Side-chain preferences of an antibody Fv modeled against a bacterial DUF5615 protein

The starting design was an antibody Fv that sat with loops from both chains against a bacterial DUF5615 domain-containing protein. All structures and changes in binding described here came from a computational model that assessed predicted interfaces, and none was measured. Residues are numbered sequentially along each chain, not by an antibody convention.

Target sequence: MNLFDFSFLTDENIHPEVVVFLRKRRVGVQTVSEIGLIGQPDAAVLQFAQQNQLVVLTHDSDFGTLAIARQQPIIGILFLRPEHILPEFTIATIEALVTSELEVDVPFIVTAVRKGIKVRTRVRFLGTSS

Starting design: VH: DVQLQESGPSLVKPSQTLSLTCSVTGDSIRIYIWSWIRKFPGNRLEYMGYVFLGRDTYYNPSLKSRISITRDTSKNQYYLDLNSVTTEDTATYYCANLSLGYWGQGTLVTVSA VL: DIVLTQSPATLSVTPGNSVSLSCRASQSIGIALHWYQQKSHESPRLLIKFASTLMSGIPSRFSGSGSGTDFTLSINSVETEDFGMYFCQQSLSPPQTFGGGTKLEIK

Folding the sequences together gives this model.
């Protein structure tokens, strides 16, 4: 399944311009602010995302720790590590992912790291093939 | 197009186990959340629970000791078992994927002596 | 559990007129509120997700608004196929819960 066929939940660290960009591309996205989850534990954000079939889009590695070490159920996590905090760097990272037409299997973690003009991606499948 | 269809008995006696099957076509049940919802006489809807990834389940606390939801990905089916039923469990039972808006047609189950 | 209170219980309307249906939550649910239509002998049909996002294939005369505790489903220029039951559903906090419904009927 293509990564951007999923709908997303962004945490509070994702710049509003990134959300606007995703919506312009017709990617389903909700924010923790809109849902009323600002200030809630990361485990509560993950629970909401899983129960609503949303992939968490974040800069925060703590979500991955919960999914891997604590085995908390997820649909998926998209970690974006843009080189810079300005939203155009995050948007450029997302554009590279859209262009790659990345395929994933649920549950997944995708890490995208931008350095200069290059974006490196890693896809991790967290489940079994049954 | 994704289609869901409930099957099972329409009449169950008190104290028995109500067992229903949801058959899904047009998509795999492996990666999504698959729910059971029931509608009582008088139009009250109750969320019963879900299965996700085989062993990740959620059950409404109102049903917690009586309910089991399981799946078989090789048959693309998921199941509801509701133990120790009473006449208060008479309802139309739906299988659904709420997030994608997919619902079965519903099956009326009457619990009567 | 989060209680959803729908009003009015019944709404009679002449086709061509516009209506608004209310759903109130017992505590804030942000925008985690969804609207369904159910006609006689049919399964529920998802109209709107997350308070205001219109589902594909749903006519544009349907719209949703609100956040927090107060939500509205609006139907501009009601058509005869719109008569039936309307339910709201929250997905913020398990168990997910439904409102008691509003019956939209011909005047």

Both chains met the target's Q50–Q53 stretch, where a helix runs into a loop. Heavy-chain Y32, I33, Y50, N97 and S99 gathered there, as did light-chain S91. To one side, heavy-chain F52 lay against target Q50, P73, I74, I75 and V106, and heavy-chain R30 formed a salt bridge with target D105. To the other, the light chain covered target Q30, E34, I35 and F48.

The first mutant, heavy-chain I33→L + D56→Y, was a better predicted binder than the start. Leucine kept the contacts with target Q51 and Q53, including a backbone hydrogen bond to Q53, but lost Q50. Tyrosine rested on target P73, as aspartate had, and added a hydrogen bond to the backbone of Q71. Aromatic rings stack well on proline, which may have helped, though neither swap was tested alone. Heavy-chain N97 and S99 lost their hydrogen bonds to the target, while light-chain S91 gained one to Q51. Both swaps were carried forward.

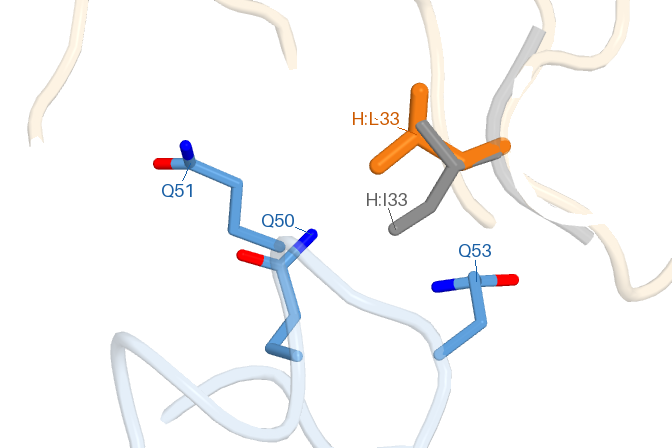
Heavy-chain I33→L beside target Q50, Q51 and Q53, with the old side chain in gray, the new one in orange and target residues in blue. Only one of the repeated predictions is pictured each time, with dashes for its possible hydrogen bonds; the text follows the consensus of the predictions, so the two can differ.

Heavy-chain L33→Q + Y56→I was expected to reduce affinity sharply relative to the best design so far. Glutamine added a hydrogen bond to the backbone of target Q50, but isoleucine, though still touching P73, could not bond to Q71. The salt bridge to target D105 and the contact with M1 also disappeared. The new polar contact apparently did not make up for these losses, and the pair was discarded.

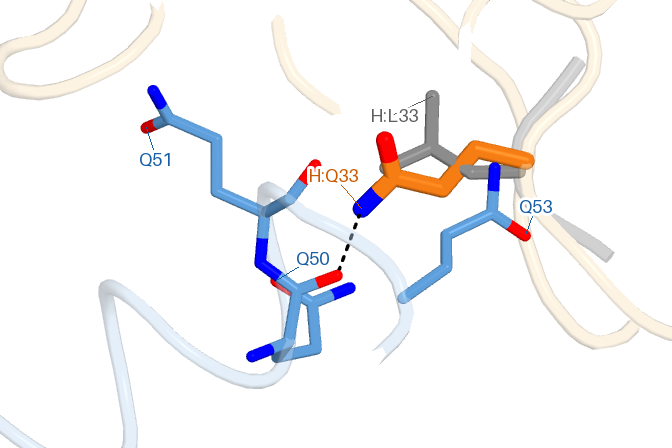
Heavy-chain L33→Q with target Q50, Q51 and Q53.

The swap S99→A in the heavy chain was predicted to be beneficial. Serine had been touching target Q53 without a hydrogen bond, and alanine touched both N52 and Q53. Nearby, heavy-chain N97 recovered its bond to Q53, Y32 reached target F6, and L33 reached target Q50. Removing a hydroxyl with no partner on the target probably let this region settle more closely. Alanine was retained.

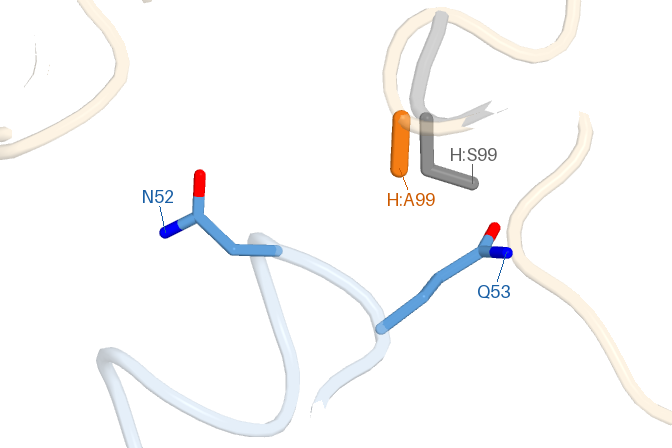
Heavy-chain S99→A with target N52 and Q53.

Heavy-chain F52→N gave a much poorer predicted binder. Phenylalanine had covered target Q50 and the nonpolar run of P73, I74 and I75, whereas the asparagine mutant could not be placed reliably on the target. Its contacts were therefore uncertain, but a small amide seemed an unlikely substitute for a ring on such a surface. Phenylalanine stayed.

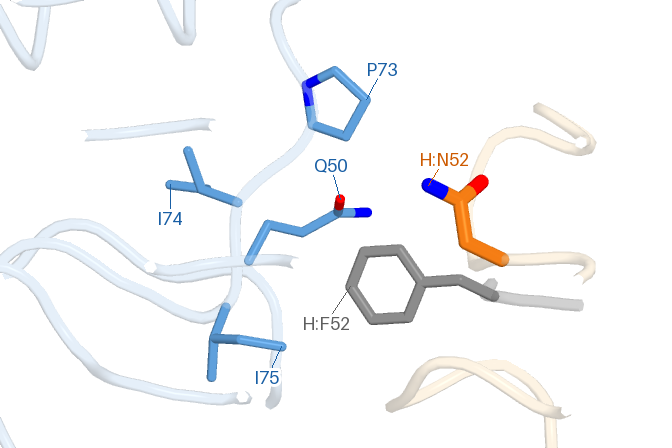
Heavy-chain F52→N with target Q50, P73, I74 and I75.

With heavy-chain I31→L, affinity was expected to fall. Both isomers lay against target V106, so the contacts did not explain the difference. Isoleucine was kept.

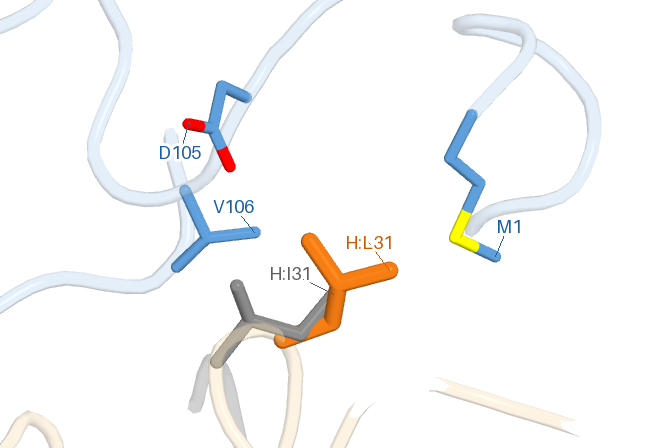
Heavy-chain I31→L with target M1, D105 and V106.

At the next position, heavy-chain Y32→F was predicted to be helpful. The ring remained against target F6 and Q53 and regained the contact with M1 seen in the starting design. The tyrosine hydroxyl had made no hydrogen bond to the target, and losing it plausibly suited the nonpolar methionine and phenylalanine neighbors. This mutant became the best design so far.

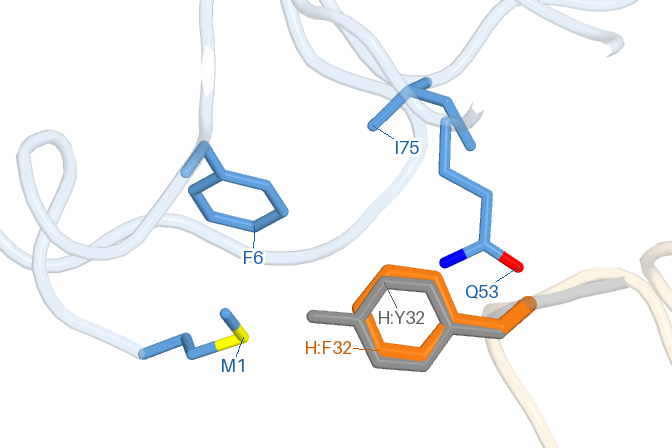
Heavy-chain Y32→F with target M1, F6, Q53 and I75.

Heavy-chain F52→G was predicted to be strongly deleterious. Without a side chain, the position had no lasting hold on target Q50 or P73–I75. Heavy-chain L53 picked up a contact with P73, but the D105 salt bridge and the contact between heavy-chain L33 and target Q51 were lost. The ring thus appeared to steady the surrounding loops as well as cover its own patch, and the swap was rejected.

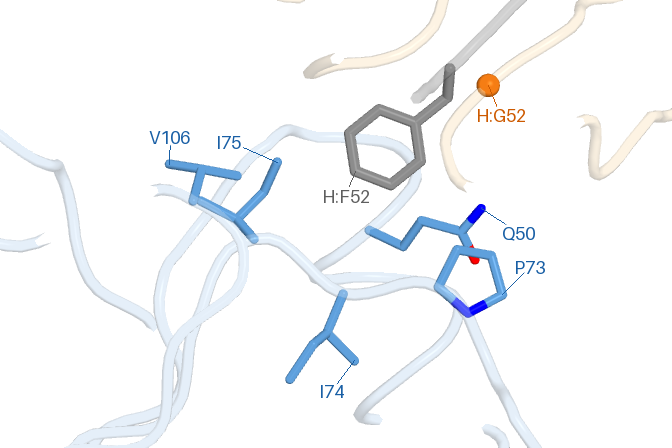
Heavy-chain F52→G with target Q50, P73, I74, I75 and V106.

In the light chain, S93→T was predicted to be neutral. Serine had only grazed target Q51, and threonine made no consistent contact, as might be expected at the rim of an interface. Heavy-chain F52 gained a contact with target V106 to no evident effect. The swap was not adopted.

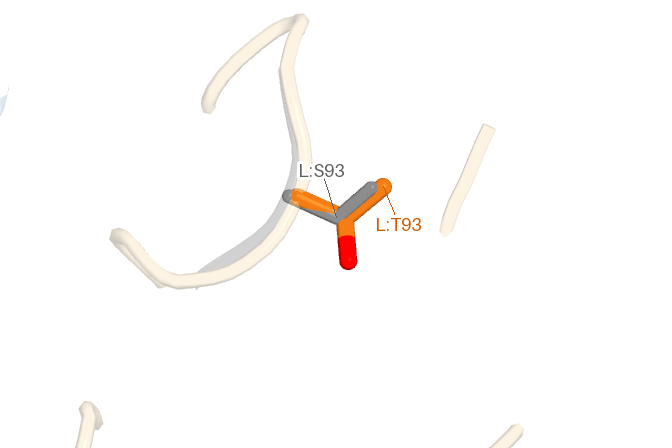
Light-chain S93→T, with no target residue near enough to be drawn.

The heavy-chain pair R30→K + Y56→H was a poorer predicted binder. Lysine preserved the positive charge but neither arginine's salt bridge to target D105 nor its contact with S130. Histidine stayed on P73 without bonding to Q71. Each replacement was shorter than the original and may have lacked the necessary reach, although their effects could not be separated. Neither was kept.

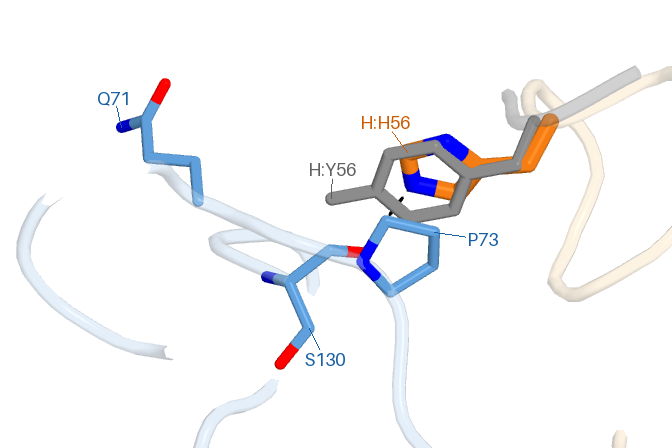
Heavy-chain Y56→H with target Q71, P73 and S130.

A predicted loss of affinity followed heavy-chain N97→R. The asparagine's hydrogen bond to target Q53 vanished, and arginine found no stable partner on the target. Heavy-chain F32 also came away from target F6 and Q53, and L33 from Q50, suggesting that the long, charged side chain crowded its neighbors. Asparagine remained.

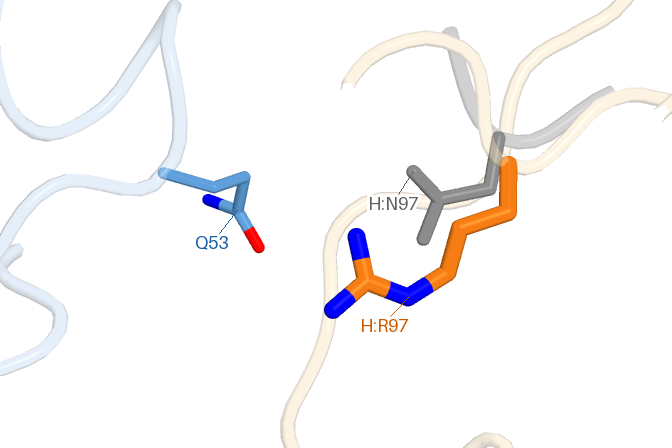
Heavy-chain N97→R with target Q53.

Combining heavy-chain F32→K + A99→P was predicted to be harmful. Lysine gave up target M1 and F6 and merely brushed Q53, while proline touched both N52 and Q53. Some contacts formed elsewhere, but the hydrogen bonds from heavy-chain Y56 to target Q71 and light-chain S91 to target Q51 were lost. Putting a charge beside nonpolar residues was a plausible cause, though proline could also have constrained its loop. The pair was set aside.

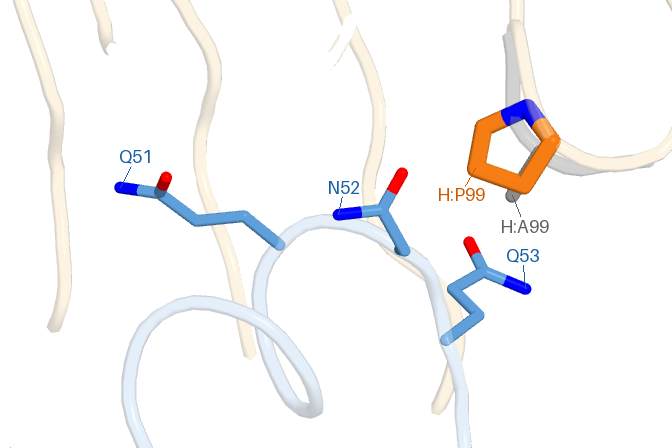
Heavy-chain A99→P with target Q51, N52 and Q53.

For heavy-chain F52→I + light-chain P94→Q, the model predicted a large drop in affinity. Isoleucine still touched target Q50 and P73 but missed I74 and I75, and the D105 salt bridge broke again. Glutamine formed a hydrogen bond to target Q51, which proline had scarcely reached. The second swap clouded attribution, but the result agreed with the other position 52 mutants and suggested that nonpolar character was insufficient without the ring's breadth. Both swaps were dropped.

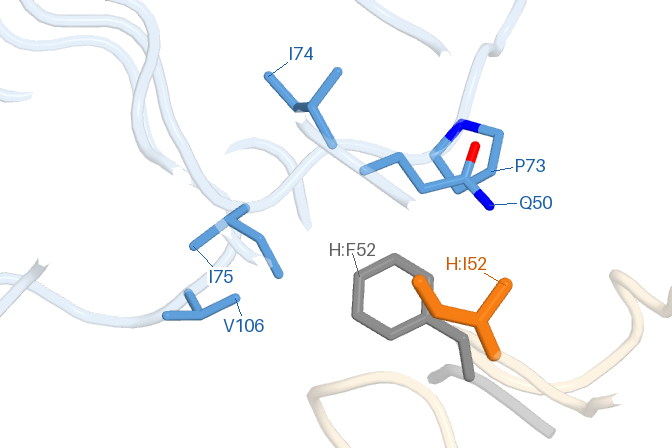
Heavy-chain F52→I with target Q50, P73, I74, I75 and V106.

Heavy-chain Y56→N + light-chain S91→T was expected to reduce affinity. Asparagine lost the bond to target Q71 and made only a glancing contact with P73. Threonine retained serine's hydrogen bonds to target N52 but not its backbone bond to Q51. A new bond from heavy-chain R71 to the backbone of target S130 evidently did not compensate. Either swap could have been responsible, and neither went forward.

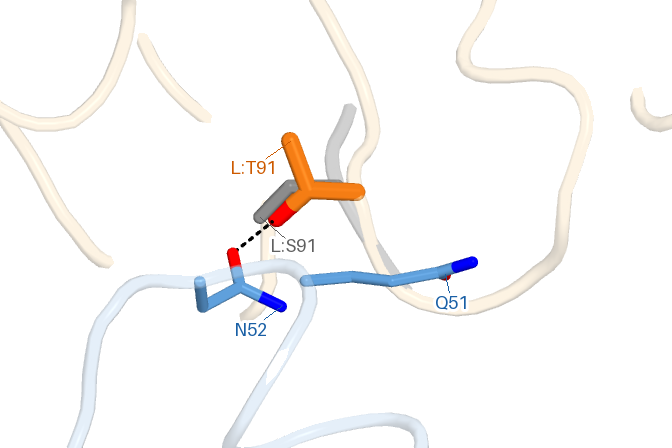
Light-chain S91→T with target Q51 and N52.

On its own, light-chain S91→N was predicted to be deleterious. Asparagine kept the bonds to target N52 and bonded to Q51 through its side chain, where serine had used its backbone. Light-chain P94 gained contact with Q51 while light-chain Q96 lost it. These exchanges offered no clear explanation, though both this and the threonine mutant were consistent with limited room at the position. Serine was left in place.

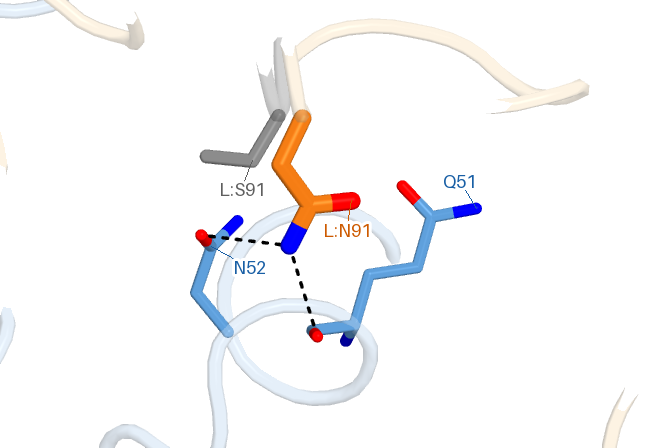
Light-chain S91→N with target Q51 and N52.

The light-chain mutant I31→N + S93→L was predicted to be harmless, with no clear gain. Asparagine preserved the backbone-to-backbone hydrogen bond with target E34 and traded nonpolar contact with I35 for a hydrogen bond to Q30, perhaps an even exchange. Leucine, like serine, only skimmed target Q51. The pair was not taken up.

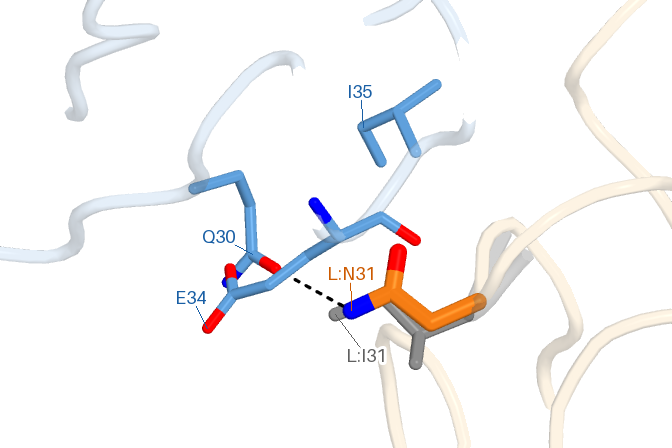
Light-chain I31→N with target Q30, E34 and I35.

The best design overall carried heavy-chain Y32→F + I33→L + D56→Y + S99→A with an unchanged light chain. It was a far better predicted binder than the start, and its interface was modeled with confidence.

Final design: VH: DVQLQESGPSLVKPSQTLSLTCSVTGDSIRIFLWSWIRKFPGNRLEYMGYVFLGRYTYYNPSLKSRISITRDTSKNQYYLDLNSVTTEDTATYYCANLALGYWGQGTLVTVSA VL: DIVLTQSPATLSVTPGNSVSLSCRASQSIGIALHWYQQKSHESPRLLIKFASTLMSGIPSRFSGSGSGTDFTLSINSVETEDFGMYFCQQSLSPPQTFGGGTKLEIK

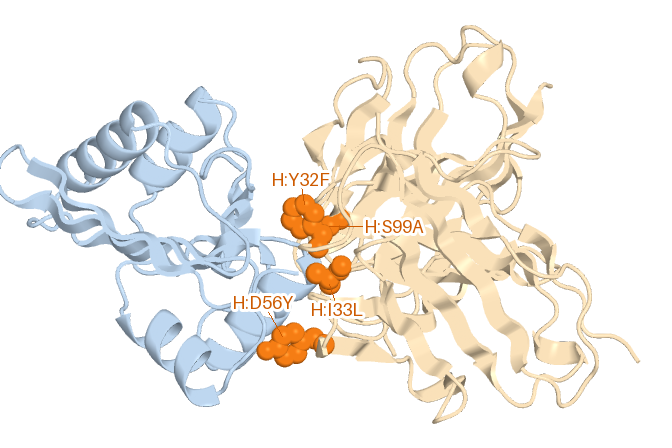
The whole final complex, with the target in pale blue, the binder in pale orange and the side chains that differ from the start as orange spheres.

Taken together, the predictions favored a broad aromatic ring at heavy-chain 52, over target Q50 and P73–I75, where every mutant with a replacement fared much worse. Around target Q53 they favored compact or nonpolar heavy-chain residues: phenylalanine at 32 toward M1 and F6, alanine at 99, and asparagine at 97 to supply a hydrogen bond. Isoleucine was preferred to leucine at heavy-chain 31, and serine to asparagine at light-chain 91, beside target Q51 and N52. Support for heavy-chain L33, for Y56 spanning target P73 and Q71, and for R30 pairing with target D105 came only from combined swaps. Light-chain 31 and 93 appeared more tolerant. The predictions argued against shrinking the ring at heavy-chain 52, placing long, positively charged side chains near target Q53, and accepting new hydrogen bonds at the cost of established nonpolar contacts in the center of the interface.